Fitting a nanobody to a mixed surface on a DUF5615 protein

Acidic, basic and greasy side chains lie close together on this largely helical site of a bacterial DUF5615 domain-containing protein. A binder must cover the nonpolar parts without stranding the neighbouring charges away from water. All structures and binding effects described here were computed, and none was measured.

Target sequence: MASVGHDVVWAGDWPEDPGDEIILARAYDDRGILVTLDKDFGELAVFRGSPHCGILRLVDFRASQQAAVCVQVLRKHADELAAGAIITAEPGILRIRNPHHPPS

Starting nanobody: QVQLVESGGGLVQAGDSLRLSCAASGRTSSIDIMGWFRQAPGKERERVASILIRRGSIDYADSVKGRFTISRDNAKRTLYLQMNTLKPEDTAVYYCAALLPGYEMYWGQGTQVTVSS

Structure prediction before any mutation:
Amino acid sequence: MASVGHDVVWAGDWPEDPGDEIILARAYDDRGILVTLDKDFGELAVFRGSPHCGILRLVDFRASQQAAVCVQVLRKHADELAAGAIITAEPGILRIRNPHHPPS
Amino acid sequence: QVQLVESGGGLVQAGDSLRLSCAASGRTSSIDIMGWFRQAPGKERERVASILIRRGSIDYADSVKGRFTISRDNAKRTLYLQMNTLKPEDTAVYYCAALLPGYEMYWGQGTQVTVSS
């Protein structure tokens, strides 16, 4: 339950569709961990190097489960997210991609 | 699996233009993002330009904006980088890159671009 001083930003709070880079930039400006259902944010971070304070993608959870899953992941992995990890959570599976990915 | 093969590099003078091509083969329908990176001697590899395949969104590094143009052909198998007004600081090995689901990056072998003053 380490605190890193990050807020959580939900990508679904944005009404405009073509603003993925804008949403990601605003989450970064707020030092917030971005929570999303959409793979595009992680792809922008990995390929374009867009700055972020962590991305948590939720897959195949019901809407009623999403907040609880988010809390559980953050309780255990907030430091990794703050360091730039991208985490994908599915029922029964947690995938963590750390920022150390050497070019080949 | 995806294979990327770059071509079009060479030795040119400052102010010249050059067009790089990247031929993609394999499971190319799975590619989410394509782009160009470069690495100069003694420096880290840096992003030059990218395009999101489905949305068409294009991004450029500040150092090349207005001079370089990324594009794809109609068959969506070949990625291009049109490099205009080349400068000595553009000298590098240029790599084509593709991102597939699961955040897997694929790289070409690279093509050398050398810009003499």

Residues are numbered sequentially along each chain, without an antibody numbering scheme. Each mutant was compared with the parent sequence, meaning the best design up to that point.

The substitution Asp32→Ser, in the binder's CDR1, was predicted to be tolerated. Aspartate had formed a salt bridge with target Lys39 while lying near the like charge of target Glu43. Serine gave up both and hydrogen-bonded to Glu43. Gain and loss may have cancelled, and the parent was kept.

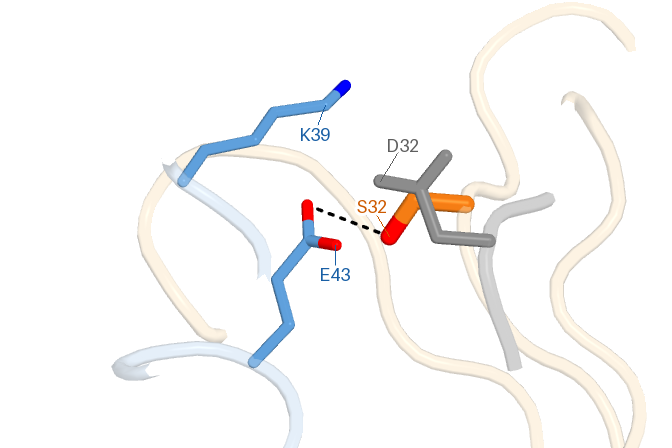
Asp32→Ser beside target Lys39 and Glu43, with the old side chain gray, the new one orange and target residues blue. In every panel, a dashed line is a polar contact in that particular model; the text follows the consensus of the predictions, so the two can differ.

With Ser50→Asp in CDR2, the nanobody was more likely to bind, by the model. Serine had rested against target Phe47 and hydrogen-bonded to target Arg48. Aspartate kept the Phe47 contact and formed a salt bridge with Arg48, which probably outweighed a hydrogen bond lost at binder Ser57. This mutant became the parent.

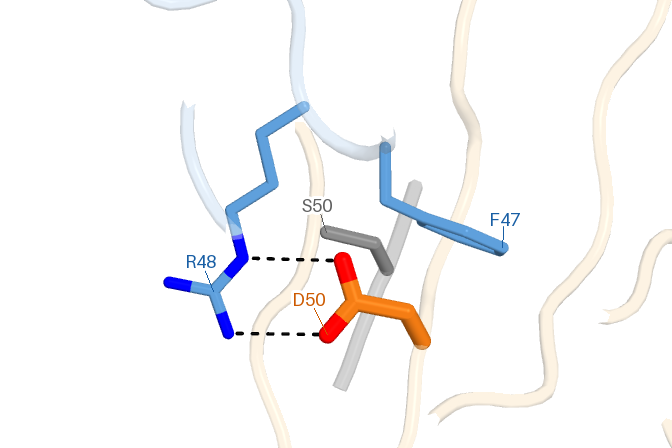
Ser50→Asp with target Phe47 and Arg48.

Leu99→Lys, in CDR3, was predicted to be damaging. Leucine had lain against target Glu43, Val46 and Phe47. Lysine gained a salt bridge to Glu43 but left Val46, the pose shifted, and binder Asp32 lost its bridge to target Lys39. The new charge pair apparently could not replace a good nonpolar fit.

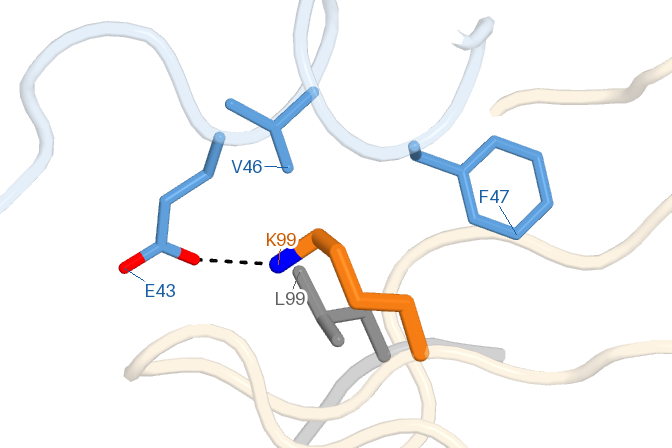
Leu99→Lys with target Glu43, Val46 and Phe47.

The Asp32→Tyr mutant was less likely to bind, by the model. Its ring leaned on target Lys39 and Glu43, but the salt bridge was gone. Serine had offset that loss with a hydrogen bond, which suggests that packing alone was insufficient here.

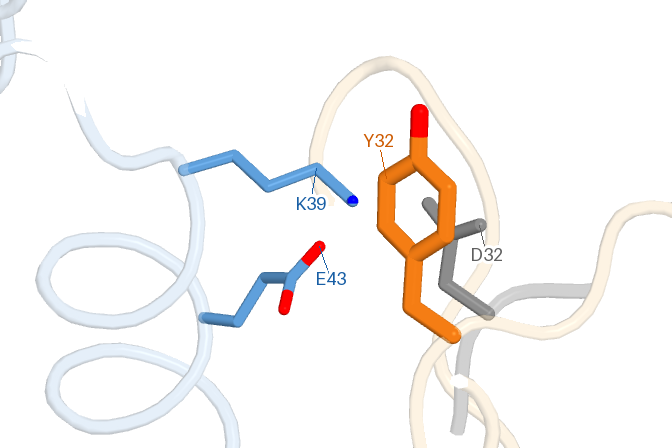
Asp32→Tyr with target Lys39 and Glu43.

Tyr103→Gly, in CDR3, was predicted to be severely damaging. Tyrosine had nestled against target Gly42, Glu43, Val46, Ile86 and Arg97, with a backbone hydrogen bond to Arg97. Without the side chain, the nanobody could not be placed reliably, as might be expected if an anchor had been removed.

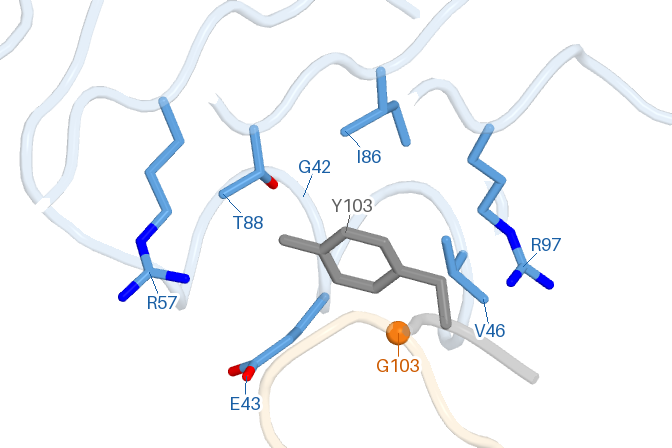
Tyr103→Gly with target residues including Gly42, Val46, Ile86 and Arg97.

Asp50→Ile made binding less likely, by the model. Isoleucine still touched target Phe47 and Arg48 but could not pair with the arginine's charge. Binder Asp59 took up a salt bridge to Arg48, seemingly an inadequate replacement.

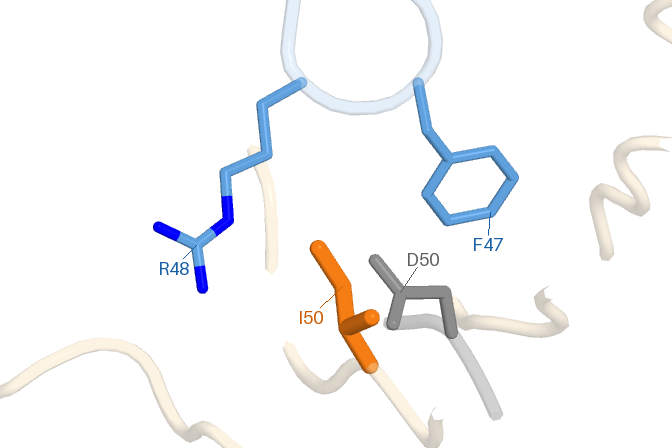
Asp50→Ile with target Phe47 and Arg48.

For Gly102→Lys, in CDR3, the prediction hardly changed. Glycine had made no consistent contact, and lysine brought a positive charge near target Arg95. Elsewhere, binder Arg54 gained salt bridges to target Asp40 and Glu43, perhaps balancing the repulsion. The parent stayed as it was.

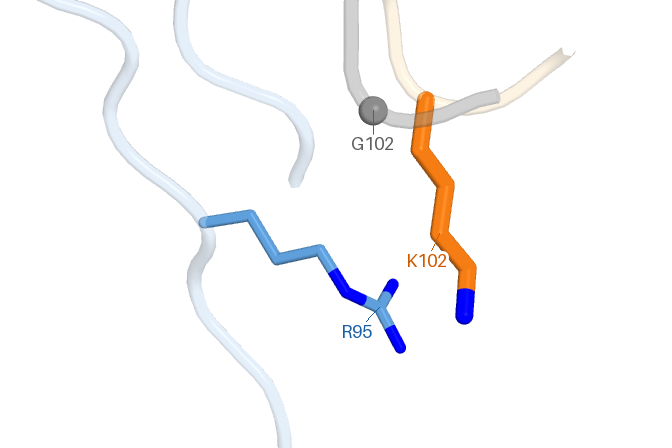
Gly102→Lys with target Arg95.

Changing Tyr103→Gln was predicted to be damaging. Glutamine preserved the backbone hydrogen bond to target Arg97 and still touched that residue and Val46, but lost target Gly42, Glu43 and Ile86. A narrow, flexible side chain probably covered too little of the ring's footprint.

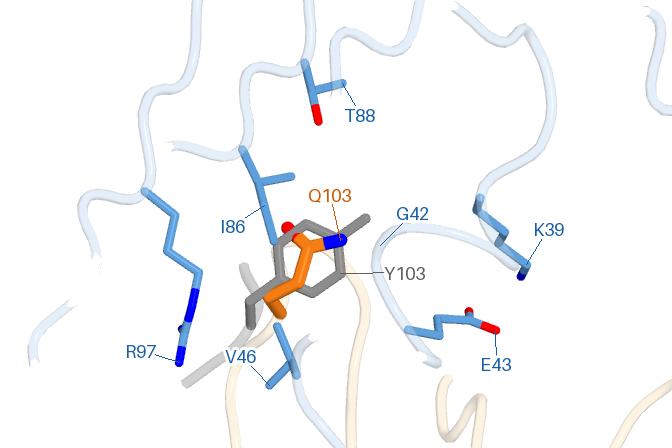
Tyr103→Gln with target residues including Gly42, Val46, Ile86 and Arg97.

The Tyr103→Asn mutant was less likely to bind, by the model. The shorter amide kept and lost the same contacts as glutamine, again suggesting that the backbone hydrogen bond needed broad side-chain packing beside it.

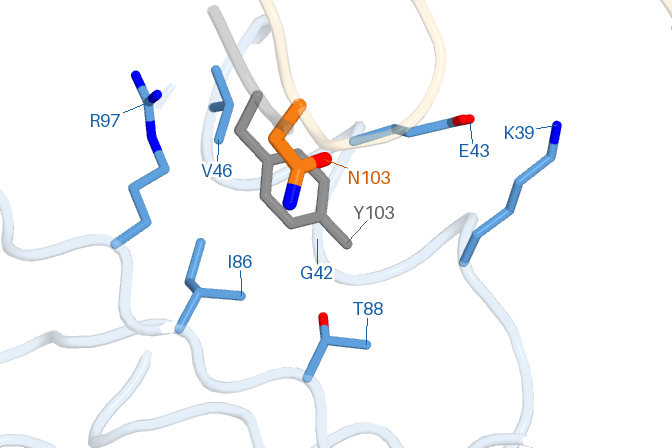
Tyr103→Asn with target residues including Gly42, Val46, Ile86 and Arg97.

Tyr103→Ala left the nanobody far less likely to bind, by the model. No dependable pose emerged. Alanine lacks glycine's unusual backbone freedom, so the missing bulk, more than loop flexibility, was the likely cause in both mutants.

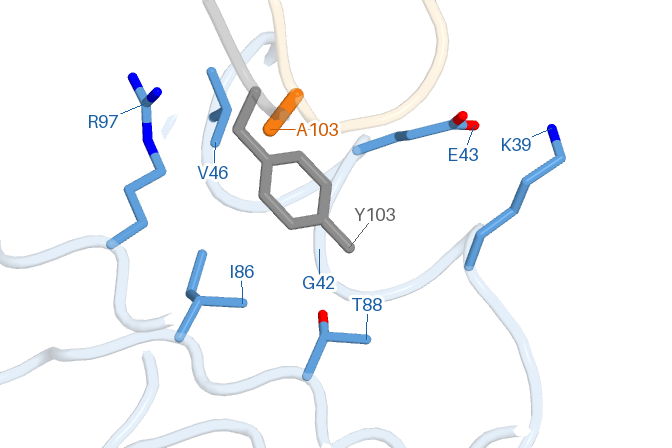
Tyr103→Ala with target residues including Gly42, Val46, Ile86 and Arg97.

Arg55→Ser, in CDR2, was predicted to be advantageous. Arginine had formed salt bridges with target Asp20, Asp38 and Asp40 in the starting design, but held no stable contact in the current parent. Neither did serine, so the contacts did not explain the gain. The substitution joined Asp50 in the parent sequence.

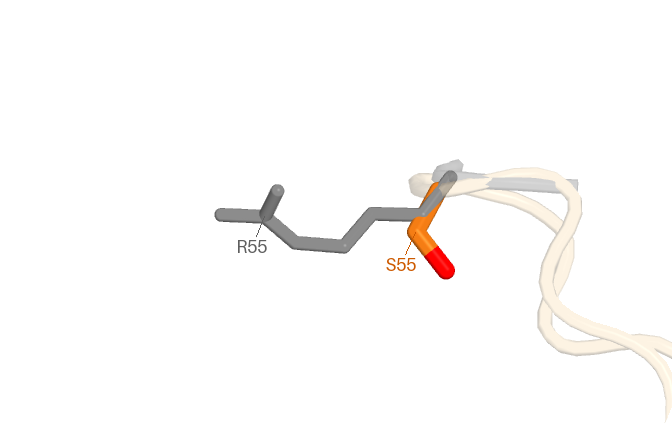
Arg55→Ser, with the old binder laid onto the new pose and no target residue near enough to draw.

The prediction for Asp50→Tyr was one of severe damage. The salt bridge to target Arg48 was no longer possible, and the complex had no convincing pose. The large ring may also have crowded the space beside target Phe47.

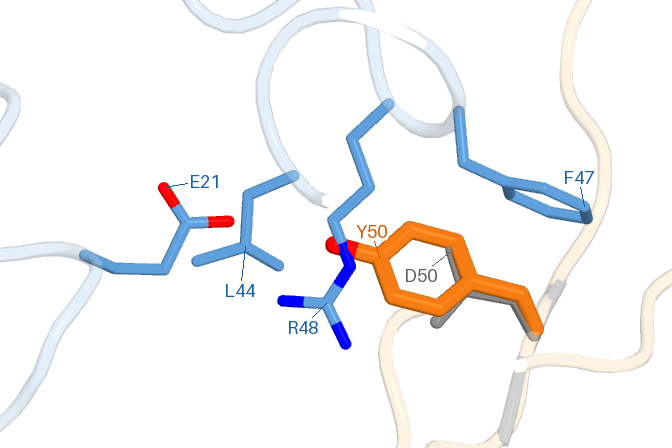
Asp50→Tyr laid onto the earlier design's pose, with target Glu21, Leu44, Phe47 and Arg48.

Met34→Ser, in CDR1, made the nanobody more likely to bind, by the model. Methionine had only grazed target Phe47, and serine only brushed Phe47 and Glu43. Elsewhere, binder Leu52 gained packing on target Asp40 and Glu43, binder Arg47 hydrogen-bonded to the Phe47 backbone, and binder Asp32 no longer sat close to Glu43. The benefit therefore seemed indirect, with a smaller residue perhaps letting the loops resettle. This mutant became the parent.

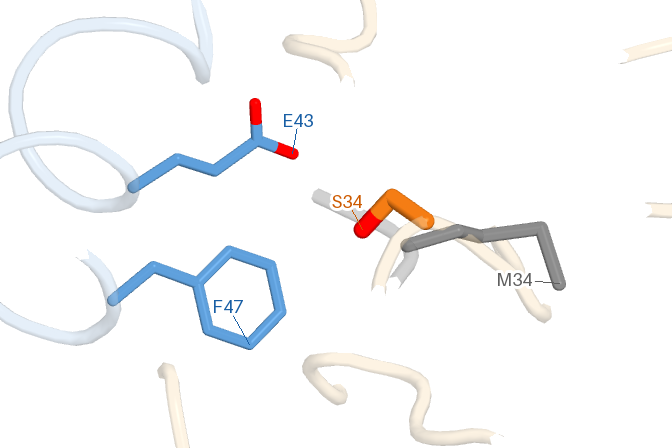
Met34→Ser, with the old binder laid onto the new pose beside target Glu43 and Phe47.

Ser55→Trp was predicted to be damaging. In the new parent, serine hydrogen-bonded to target Asp40 through both backbone and side chain. Tryptophan kept the backbone bond, lay against target Asp17, Asp20 and Asp40, and hydrogen-bonded to Asp20, while binder Tyr103 lost target Val46. Covering carboxylates with a large ring may have cost more than the added contact returned.

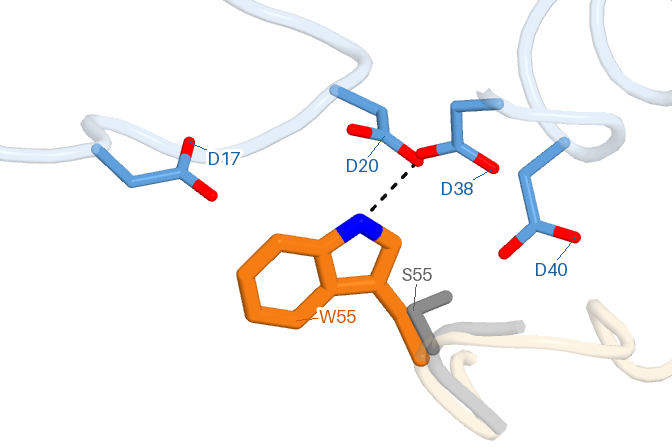
Ser55→Trp with target Asp17, Asp20, Asp38 and Asp40.

With Asp50→Leu, binding became much less likely, by the model. Leucine touched target Phe47 but lost Arg48 altogether, and binder Arg47 lost its hold on Phe47. As with isoleucine, binder Asp59 bridged to Arg48 without rescuing the design, suggesting that the acid's exact position mattered.

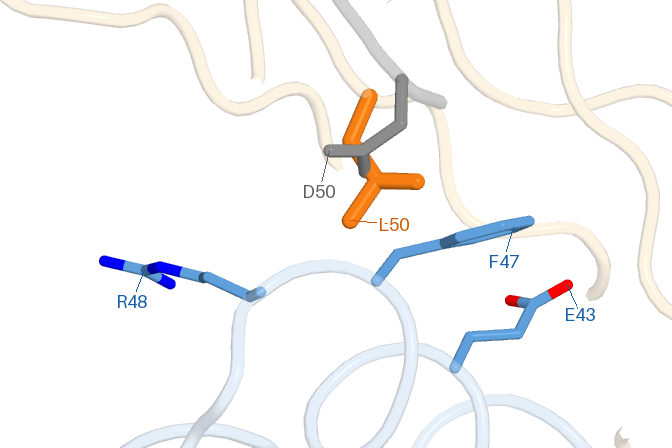
Asp50→Leu with target Glu43, Phe47 and Arg48.

Ile53→Met, in CDR2, was predicted to be tolerated. Methionine lost isoleucine's packing on target Glu43 but retained the backbone hydrogen bonds to target Asp40 and Glu43. This position appeared to work mainly through its backbone, and the parent was kept.

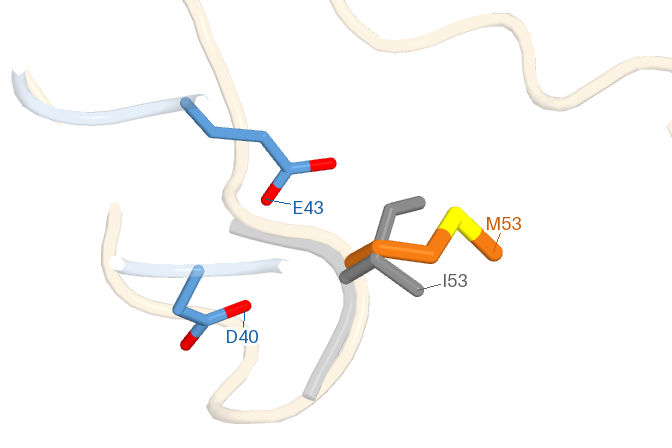
Ile53→Met with target Asp40 and Glu43.

The best design overall carried Met34→Ser, Ser50→Asp and Arg55→Ser. It was far more likely to bind than the starting nanobody, by the model, although its interface was predicted with only moderate confidence.

Final nanobody: QVQLVESGGGLVQAGDSLRLSCAASGRTSSIDISGWFRQAPGKERERVADILIRSGSIDYADSVKGRFTISRDNAKRTLYLQMNTLKPEDTAVYYCAALLPGYEMYWGQGTQVTVSS

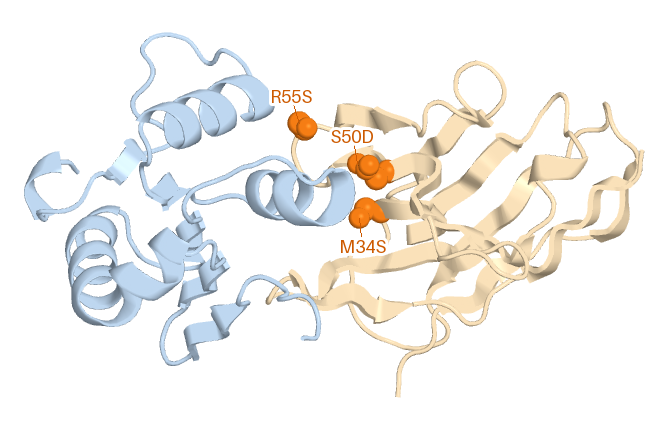
The final complex, with the target pale blue, the binder pale orange and side chains that differ from the start as orange spheres.

For this target, the predictions favored a broad aromatic side chain at binder position 103, spanning target Gly42, Val46 and Ile86, and an aspartate at binder position 50, paired with target Arg48. Amides or tiny residues at the former, and hydrophobic residues at the latter, were disfavored. Leucine suited binder position 99 better than lysine did, covering target Val46 and Phe47.

Around these anchors, the predictions favored serine at binder positions 34 and 55, aspartate or serine at 32, and a CDR2 backbone free to hydrogen-bond to target Asp40 and Glu43. They argued against large rings at binder positions 32 and 55, and against adding a salt bridge at the expense of existing nonpolar packing.